# Mutating a nanobody against a CENP-V/GFA domain protein

The target is a CENP-V/GFA domain-containing protein from Pseudomonadota.

Target sequence: MSDIYQGSCLCTAVRYELQTAPKAVSHCHCSQCRKGHGALFATYGSVPRGALRILEGADYLTEYPSSESVLRAFCARCGSSLFWSRSQGEFADWISVALATLDTPFTPQKHKHIHLDSAVHGYPHT

Starting nanobody, numbered sequentially: QVQLVESGGGLVQAGGTLKLSCAASGSDIDDYLMAWYRQAPGKQRELVASIDFFGGTNYADSVKGRFTISKDNAENTLYLRMNSLKPEDTAVYYCKASEELPEGVLDYWGQGTQVTVSS

Predicted complex (target, then binder):
Amino acid sequence: MSDIYQGSCLCTAVRYELQTAPKAVSHCHCSQCRKGHGALFATYGSVPRGALRILEGADYLTEYPSSESVLRAFCARCGSSLFWSRSQGEFADWISVALATLDTPFTPQKHKHIHLDSAVHGYPHT
Amino acid sequence: QVQLVESGGGLVQAGGTLKLSCAASGSDIDDYLMAWYRQAPGKQRELVASIDFFGGTNYADSVKGRFTISKDNAENTLYLRMNSLKPEDTAVYYCKASEELPEGVLDYWGQGTQVTVSS
Repeated sequence: MSDIYQGSCLCTAVRYELQTAPKAVSHCHCSQCRKGHGALFATYGSVPRGALRILEGADYLTEYPSSESVLRAFCARCGSSLFWSRSQGEFADWISVALATLDTPFTPQKHKHIHLDSAVHGYPHT
Repeated sequence: QVQLVESGGGLVQAGGTLKLSCAASGSDIDDYLMAWYRQAPGKQRELVASIDFFGGTNYADSVKGRFTISKDNAENTLYLRMNSLKPEDTAVYYCKASEELPEGVLDYWGQGTQVTVSS
């Protein structure tokens, strides 16, 4: 059987399932990721769109077009940022999942920080 | 960043078989959408085949059933097996690795390897 990973938004109204382990794990420090999450960075991993299943609360998922082709999905009830994806192009069949919203333990074999030049400075030193 | 070096090109008769390799260094190819492109003299560079993070493949109509893309994560190498070669397959073949960021897609290219198919 493939590995199964479950996750949810803060209020648990949205519940989802990944039918494969996320790949291409990154910690993104770009300003859109920081503002979209209210955080110093956001950690994402990618799965095929067909591997993501919304188990409950699909009506609460709201998409925000954060750029020309990028859609960010969040729970309209509690505001949890859950996914981002592209509407067109060679990556349109993929979806990136905010890994902090997983309830199933997941430890990536490798990961990287991206956009460190846009990172907020000073917080690691406090 | 990932660096890509193609090899395995050469001169082959029509109907023949050839296997191209793309050795990657600096990053693991498992984190990229990997593809082969080709460019014939006087033509635009065109997609030949792609393979994703999870092993899903896509092929141009002109090569379906004749070409097979594969990768070996342990060797960090992308392959293209080309069967039933035709003169129309004559081109420089390029390896590409692509990664997606929220701000856009980054592409990395090899320098290419020449394939010449004689009649």

All structures and outcomes described here were computed, and none was measured experimentally.

## 1. E99D + V105E

In the nanobody's CDR3, E99 formed a salt bridge with target K112, and V105 lay against target F91. The variant came out behind the starting baseline in the prediction. It had no reliable placement on the target, so neither mutation could be singled out.

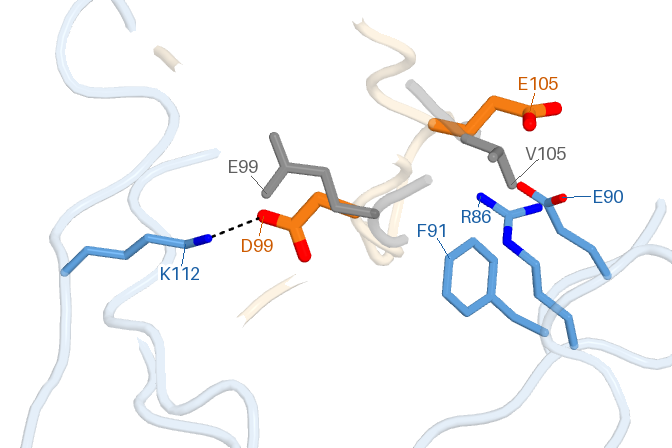
E99D and V105E near target R86, E90, F91 and K112, with old side chains gray, new ones orange and target residues blue. In every panel, a dashed line is a polar contact in that particular model; a bond that most other predictions lack is treated as absent in the text.

## 2. D30K + Y32F + D52W + E99P

D30 in CDR1 paired with target K23, Y32 grazed target K112, D52 in CDR2 rested on target W94, and E99 paired with K112. The modelled interaction got weaker, and no dependable pose emerged. Removing acidic partners for the target's lysines may have contributed.

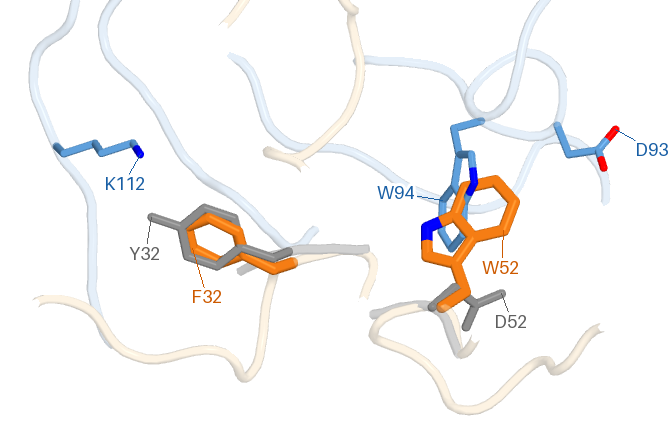
D52W and Y32F laid onto the baseline pose, with target D93, W94 and K112.

## 3. D52Y + G104Q

D52 touched target W94, while G104 in CDR3 only brushed target R86. The prediction was essentially unchanged, and the baseline stayed. Y52 still lay on W94, and Q104 merely skimmed target R86 and H115, so the larger side chains apparently found little extra to hold.

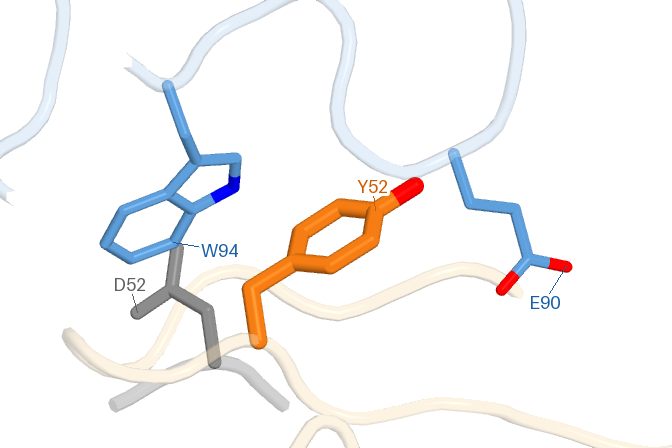
D52Y beside target E90 and W94.

## 4. P102V + E103S

In CDR3, P102 sat against target W84 and made a backbone hydrogen bond to target R86. E103 touched target C30 and hydrogen-bonded to target H115. This variant came out far ahead in the prediction and became the baseline.

The pose shifted. V102 kept the proline's contacts and reached target Y44, while S103 rested on H115. Binder L33 gained target W94 and framework Y37 hydrogen-bonded to target E90, although binder D30 lost its salt bridge. Releasing the proline's backbone constraint and shortening its neighbor may have let the loop seat against the aromatic patch, but the credit belongs to the pair.

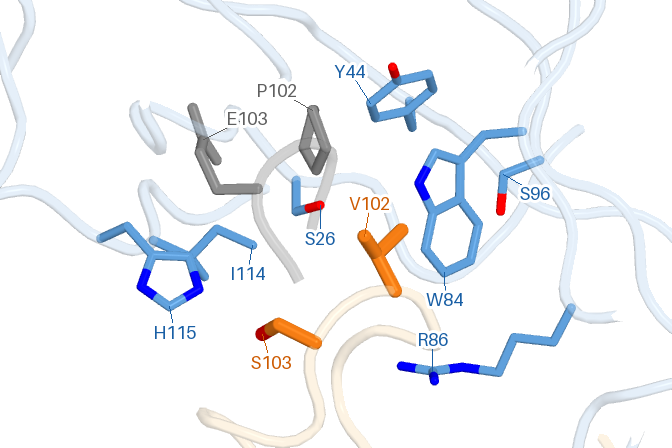
P102V and E103S, with the old binder laid onto the new pose, near target Y44, W84, R86 and H115.

## 5. V105E

V105 now lay against target I114. With glutamate there, the modelled interaction got stronger, and the mutation was carried forward. E105 kept the I114 contact and hydrogen-bonded to the backbone of target H115, which a valine side chain cannot do. The same mutation had been part of losing variant 1, suggesting that its value depended on the pose or the accompanying mutation.

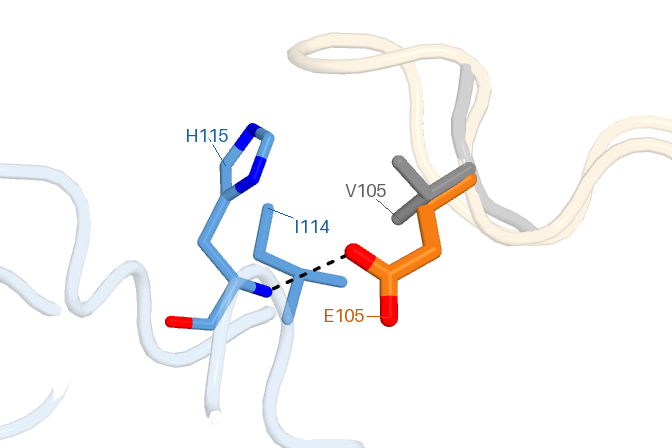
V105E beside target I114 and H115.

## 6. L106G

L106 in CDR3 packed against target K112 and I114. The glycine variant came out ahead in the prediction and became the baseline. G106 hardly reached K112, but binder S103 picked up I114, and binder E105 added a hydrogen bond to target H115 despite nearing the acidic target D117. Less bulk or a more flexible backbone probably let these neighbors settle.

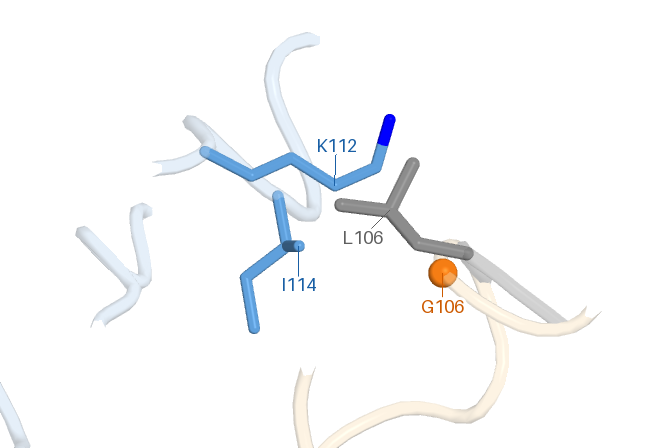
L106G beside target K112 and I114.

## 7. F53W

F53 in CDR2 covered target K23, A24 and W94. Tryptophan left the prediction about level and was not kept. It touched the same residues, suggesting that phenylalanine already covered the useful surface.

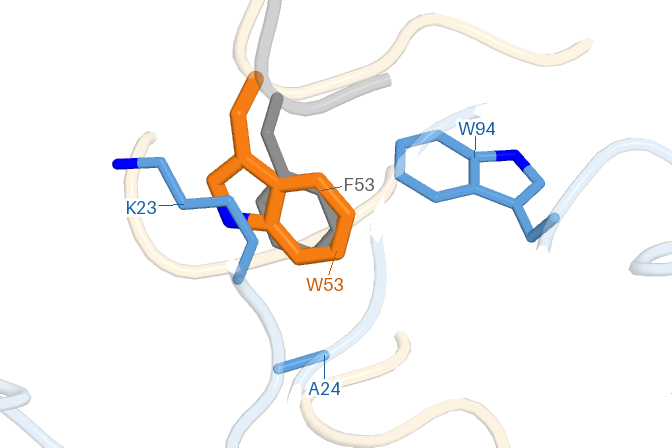
F53W against target K23, A24 and W94.

## 8. E100N + V102H + S103E + E105V

Along CDR3, E100 touched target S26 and I114, and V102 touched target W84, R86 and I114. S103 and E105 both lay by target I114 and H115. The modelled interaction got weaker, so the baseline stood.

The pose shifted and several starting contacts returned, with E103 on target C30 and V105 on target F91. N100 hydrogen-bonded to R86 and H102 reached target C28 and Y44, but the hydrogen bonds to H115 and binder Y37's hold on target E90 vanished. Together, the mutations seemed to undo the favorable seating.

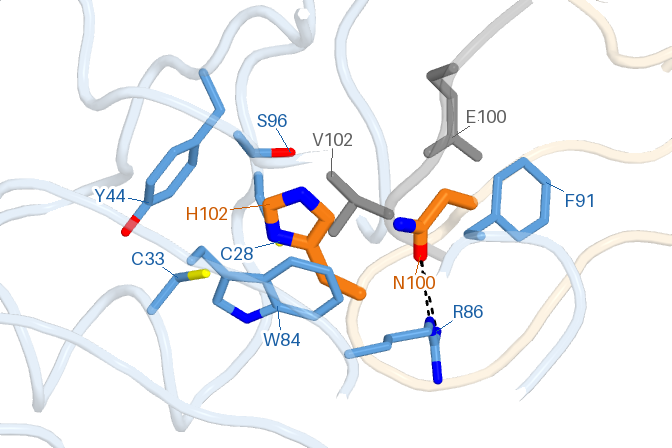
V102H and E100N near target C28, Y44, W84, R86 and F91.

## 9. F54N

F54 in CDR2 nestled among target T20, K23, P48 and W94. The variant fell far behind in the prediction and was dropped. N54 scarcely reached K23, P48 and W94, and binder L33 also lost W94. A small polar amide presumably could not replace a broad ring against proline, tryptophan and the aliphatic stem of lysine.

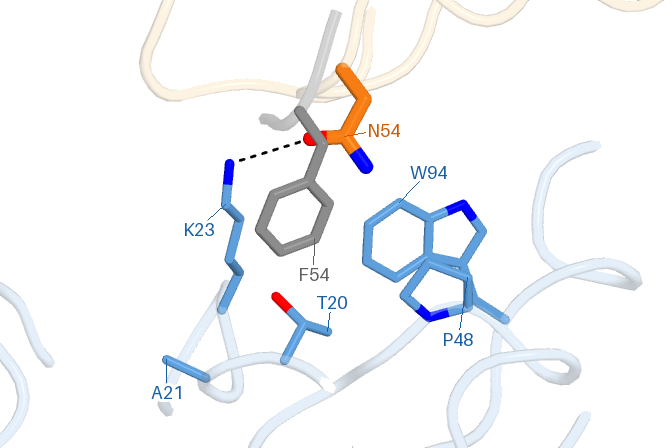
F54N among target T20, K23, P48 and W94.

## 10. F53Y + F54P + S98R + L101Y

F53 and F54 covered the target's K23 and W94 patch. In CDR3, S98 grazed target F91, and L101 packed against target A24, S46, F91 and W94. The modelled interaction got much weaker, with no trustworthy pose. Losing the F54 ring was a likely contributor, given variant 9, though crowding from the larger CDR3 residues was also possible.

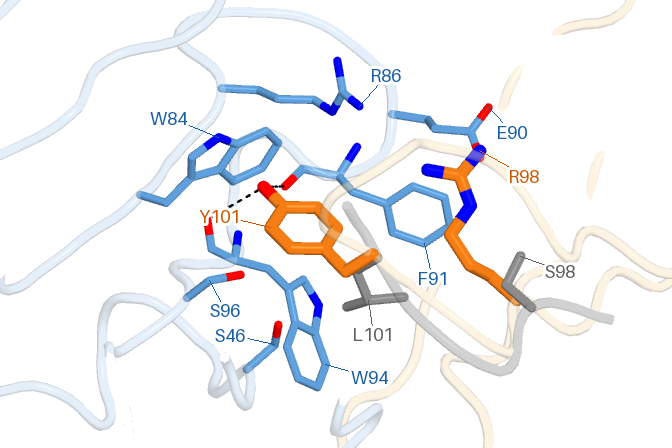
L101Y and S98R near target S46, E90, F91 and W94.

## 11. G55D + N58Y + E99D + E100T

G55 and N58 in CDR2 had no persistent target contact. E99 paired with target K112, and E100 lay against target S26 and I114. The variant came out ahead in the prediction, and all four mutations entered the baseline.

D55 and Y58 still made no lasting contact, while D99 preserved the salt bridge. T100 kept I114 and hydrogen-bonded to S26. Binder S103 gained a hydrogen bond to target H115 and binder E105 a backbone one to K112, although binder V102 lost its bond to target R86. Shorter side chains may have fitted the loop more snugly, but no mutation was isolated.

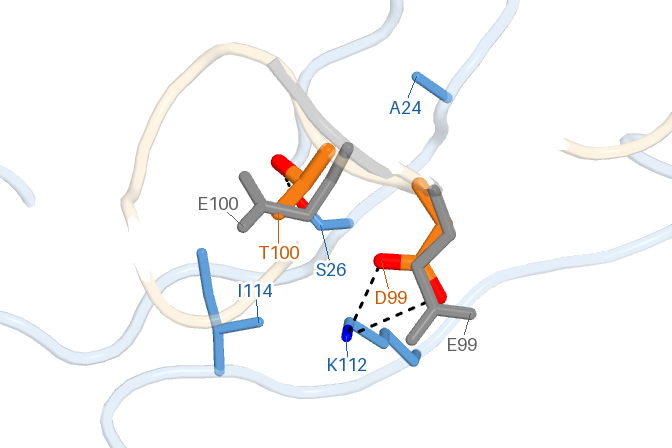
E100T and E99D near target A24, S26, K112 and I114.

## 12. K96L

K96, at the base of CDR3, formed a salt bridge with target E90. Leucine put the variant far behind in the prediction, and lysine was retained. L96 made no stable target contact, and binder E105 lost its backbone bond to target K112. The likeliest cost was depriving E90 of its positive partner.

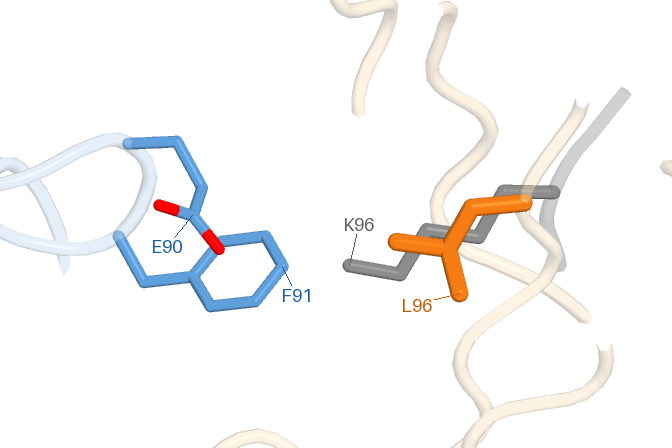
K96L near target E90 and F91.

## 13. F54Y + T100V + S103G + E105V

F54 occupied the patch around target P48 and W94. T100 hydrogen-bonded to target S26, and S103 and E105 to target H115. The modelled interaction became much weaker, leaving the baseline in place.

Y54 kept the ring's contacts and added a hydrogen bond to the backbone of target A21. G103 bonded to H115 through its backbone, but V100 and V105 offered only packing. Stripping polar side chains from CDR3 plausibly explained the loss, and variant 5 supported that reading for position 105.

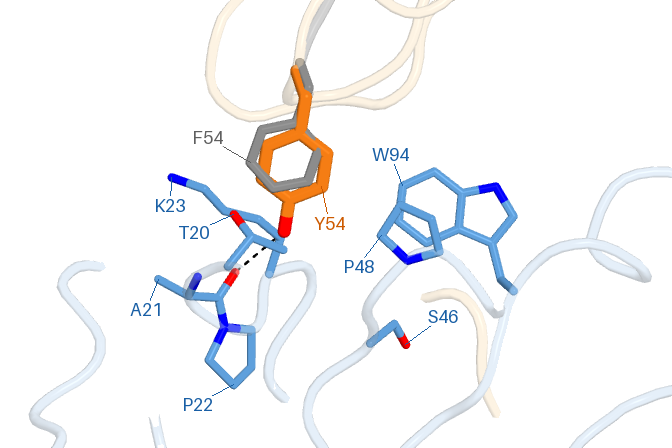
F54Y among target T20, A21, K23, P48 and W94.

## 14. F53V + F54N + L101S + V102D

F53, F54 and L101 all touched target W94, and V102 lay against target Y44 and W84. This variant came out far behind in the prediction and had no credible pose. F54N had been damaging alone, and shrinking or charging the other nonpolar residues probably removed further packing.

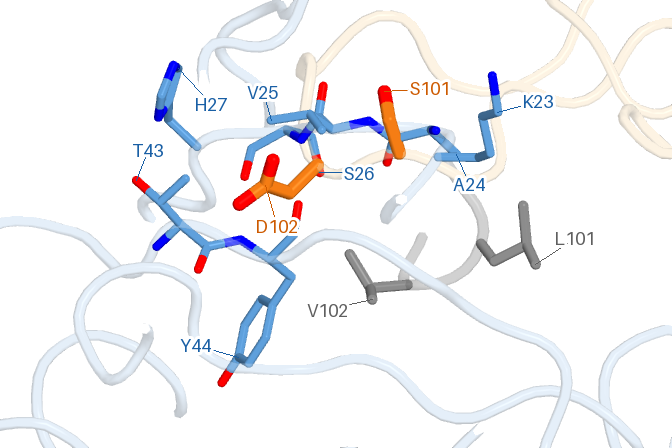
V102D and L101S laid onto the baseline pose, near target A24, S26 and Y44.

## 15. V102M

V102 packed against target Y44 and W84. Methionine made little difference to the prediction, so valine stayed. M102 touched both rings and restored the backbone bond to target R86, while binder T100 lost target I114 and binder S103 lost its hydrogen bond to target H115. These changes may have offset one another.

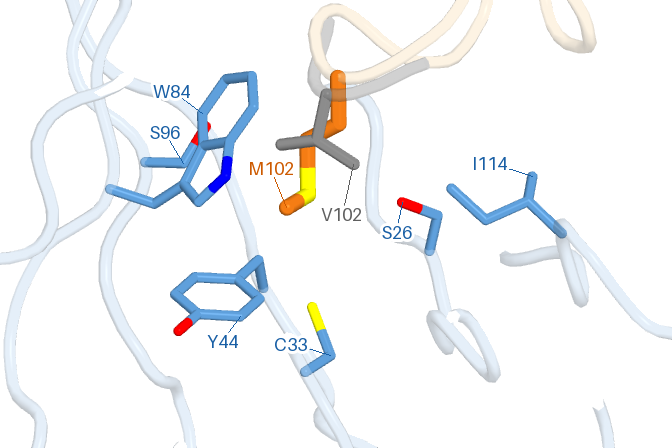
V102M near target Y44, W84 and I114.

## 16. L33G

L33 in CDR1 rested on target F91 and W94. The modelled interaction got much weaker, and the mutation was discarded. G33 made only glancing contact with F91, and binder Y37 lost its packing on target E90. Binder F53 reached F91 but apparently could not make up for the missing leucine.

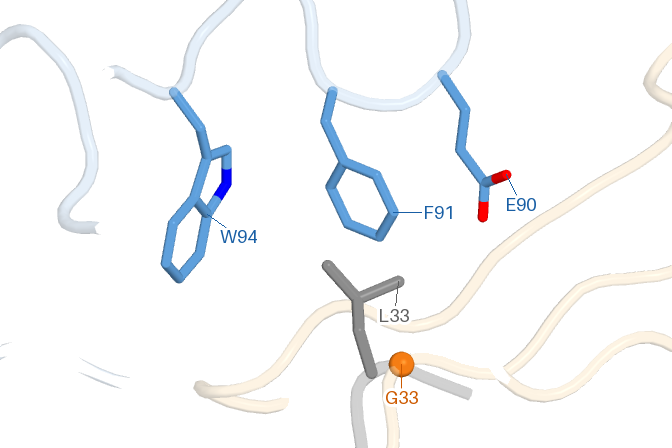
L33G near target E90, F91 and W94.

## The resulting design

The best design was variant 11, which carried G55D + N58Y + E99D + E100T + P102V + E103S + V105E + L106G. It came out far ahead of the start in the prediction, with a confidently modelled interface.

Final sequence: QVQLVESGGGLVQAGGTLKLSCAASGSDIDDYLMAWYRQAPGKQRELVASIDFFDGTYYADSVKGRFTISKDNAENTLYLRMNSLKPEDTAVYYCKASDTLVSGEGDYWGQGTQVTVSS

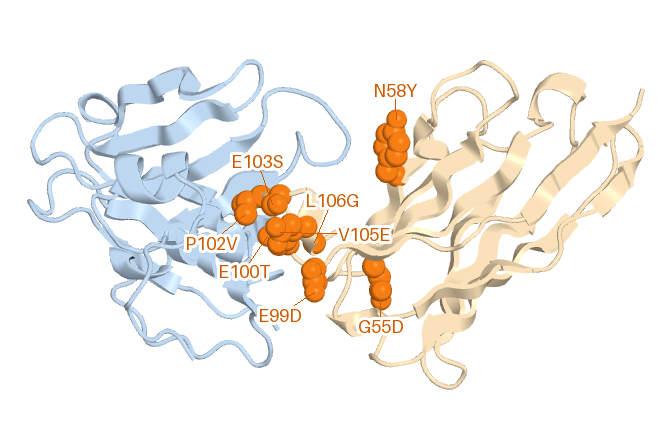
The final complex, with the target pale blue, the binder pale orange and side chains that differ from the start as orange spheres.

## What the predictions favor

The predictions favor nonpolar cover over the target's aromatic surface. Binder F54 and L33 had the clearest support, since each gave a large loss when replaced alone with a smaller residue. Binder F53 and L101 also covered target W94. Binder position 53 accepted phenylalanine or tryptophan, and position 102 accepted valine or methionine against target Y44 and W84.

Around that packing, they favor well-placed polar partners. Target E90 called for the positive charge of binder K96 and also hydrogen-bonded to binder Y37. Binder E105 suited target H115 in the shifted pose, helped by glycine at 106. The best design also set acidic D31 and D99 against target K110 and K112, and the small hydroxyl residues T100 and S103 against target S26 and H115, though none of these was tested alone.

The changes to avoid are shrinking binder 33 or 54, replacing the charge at 96 with a nonpolar side chain, and stripping hydrogen-bonding side chains from CDR3. Extra bulk at binder 52, 53, 102 or 104 brought no predicted gain.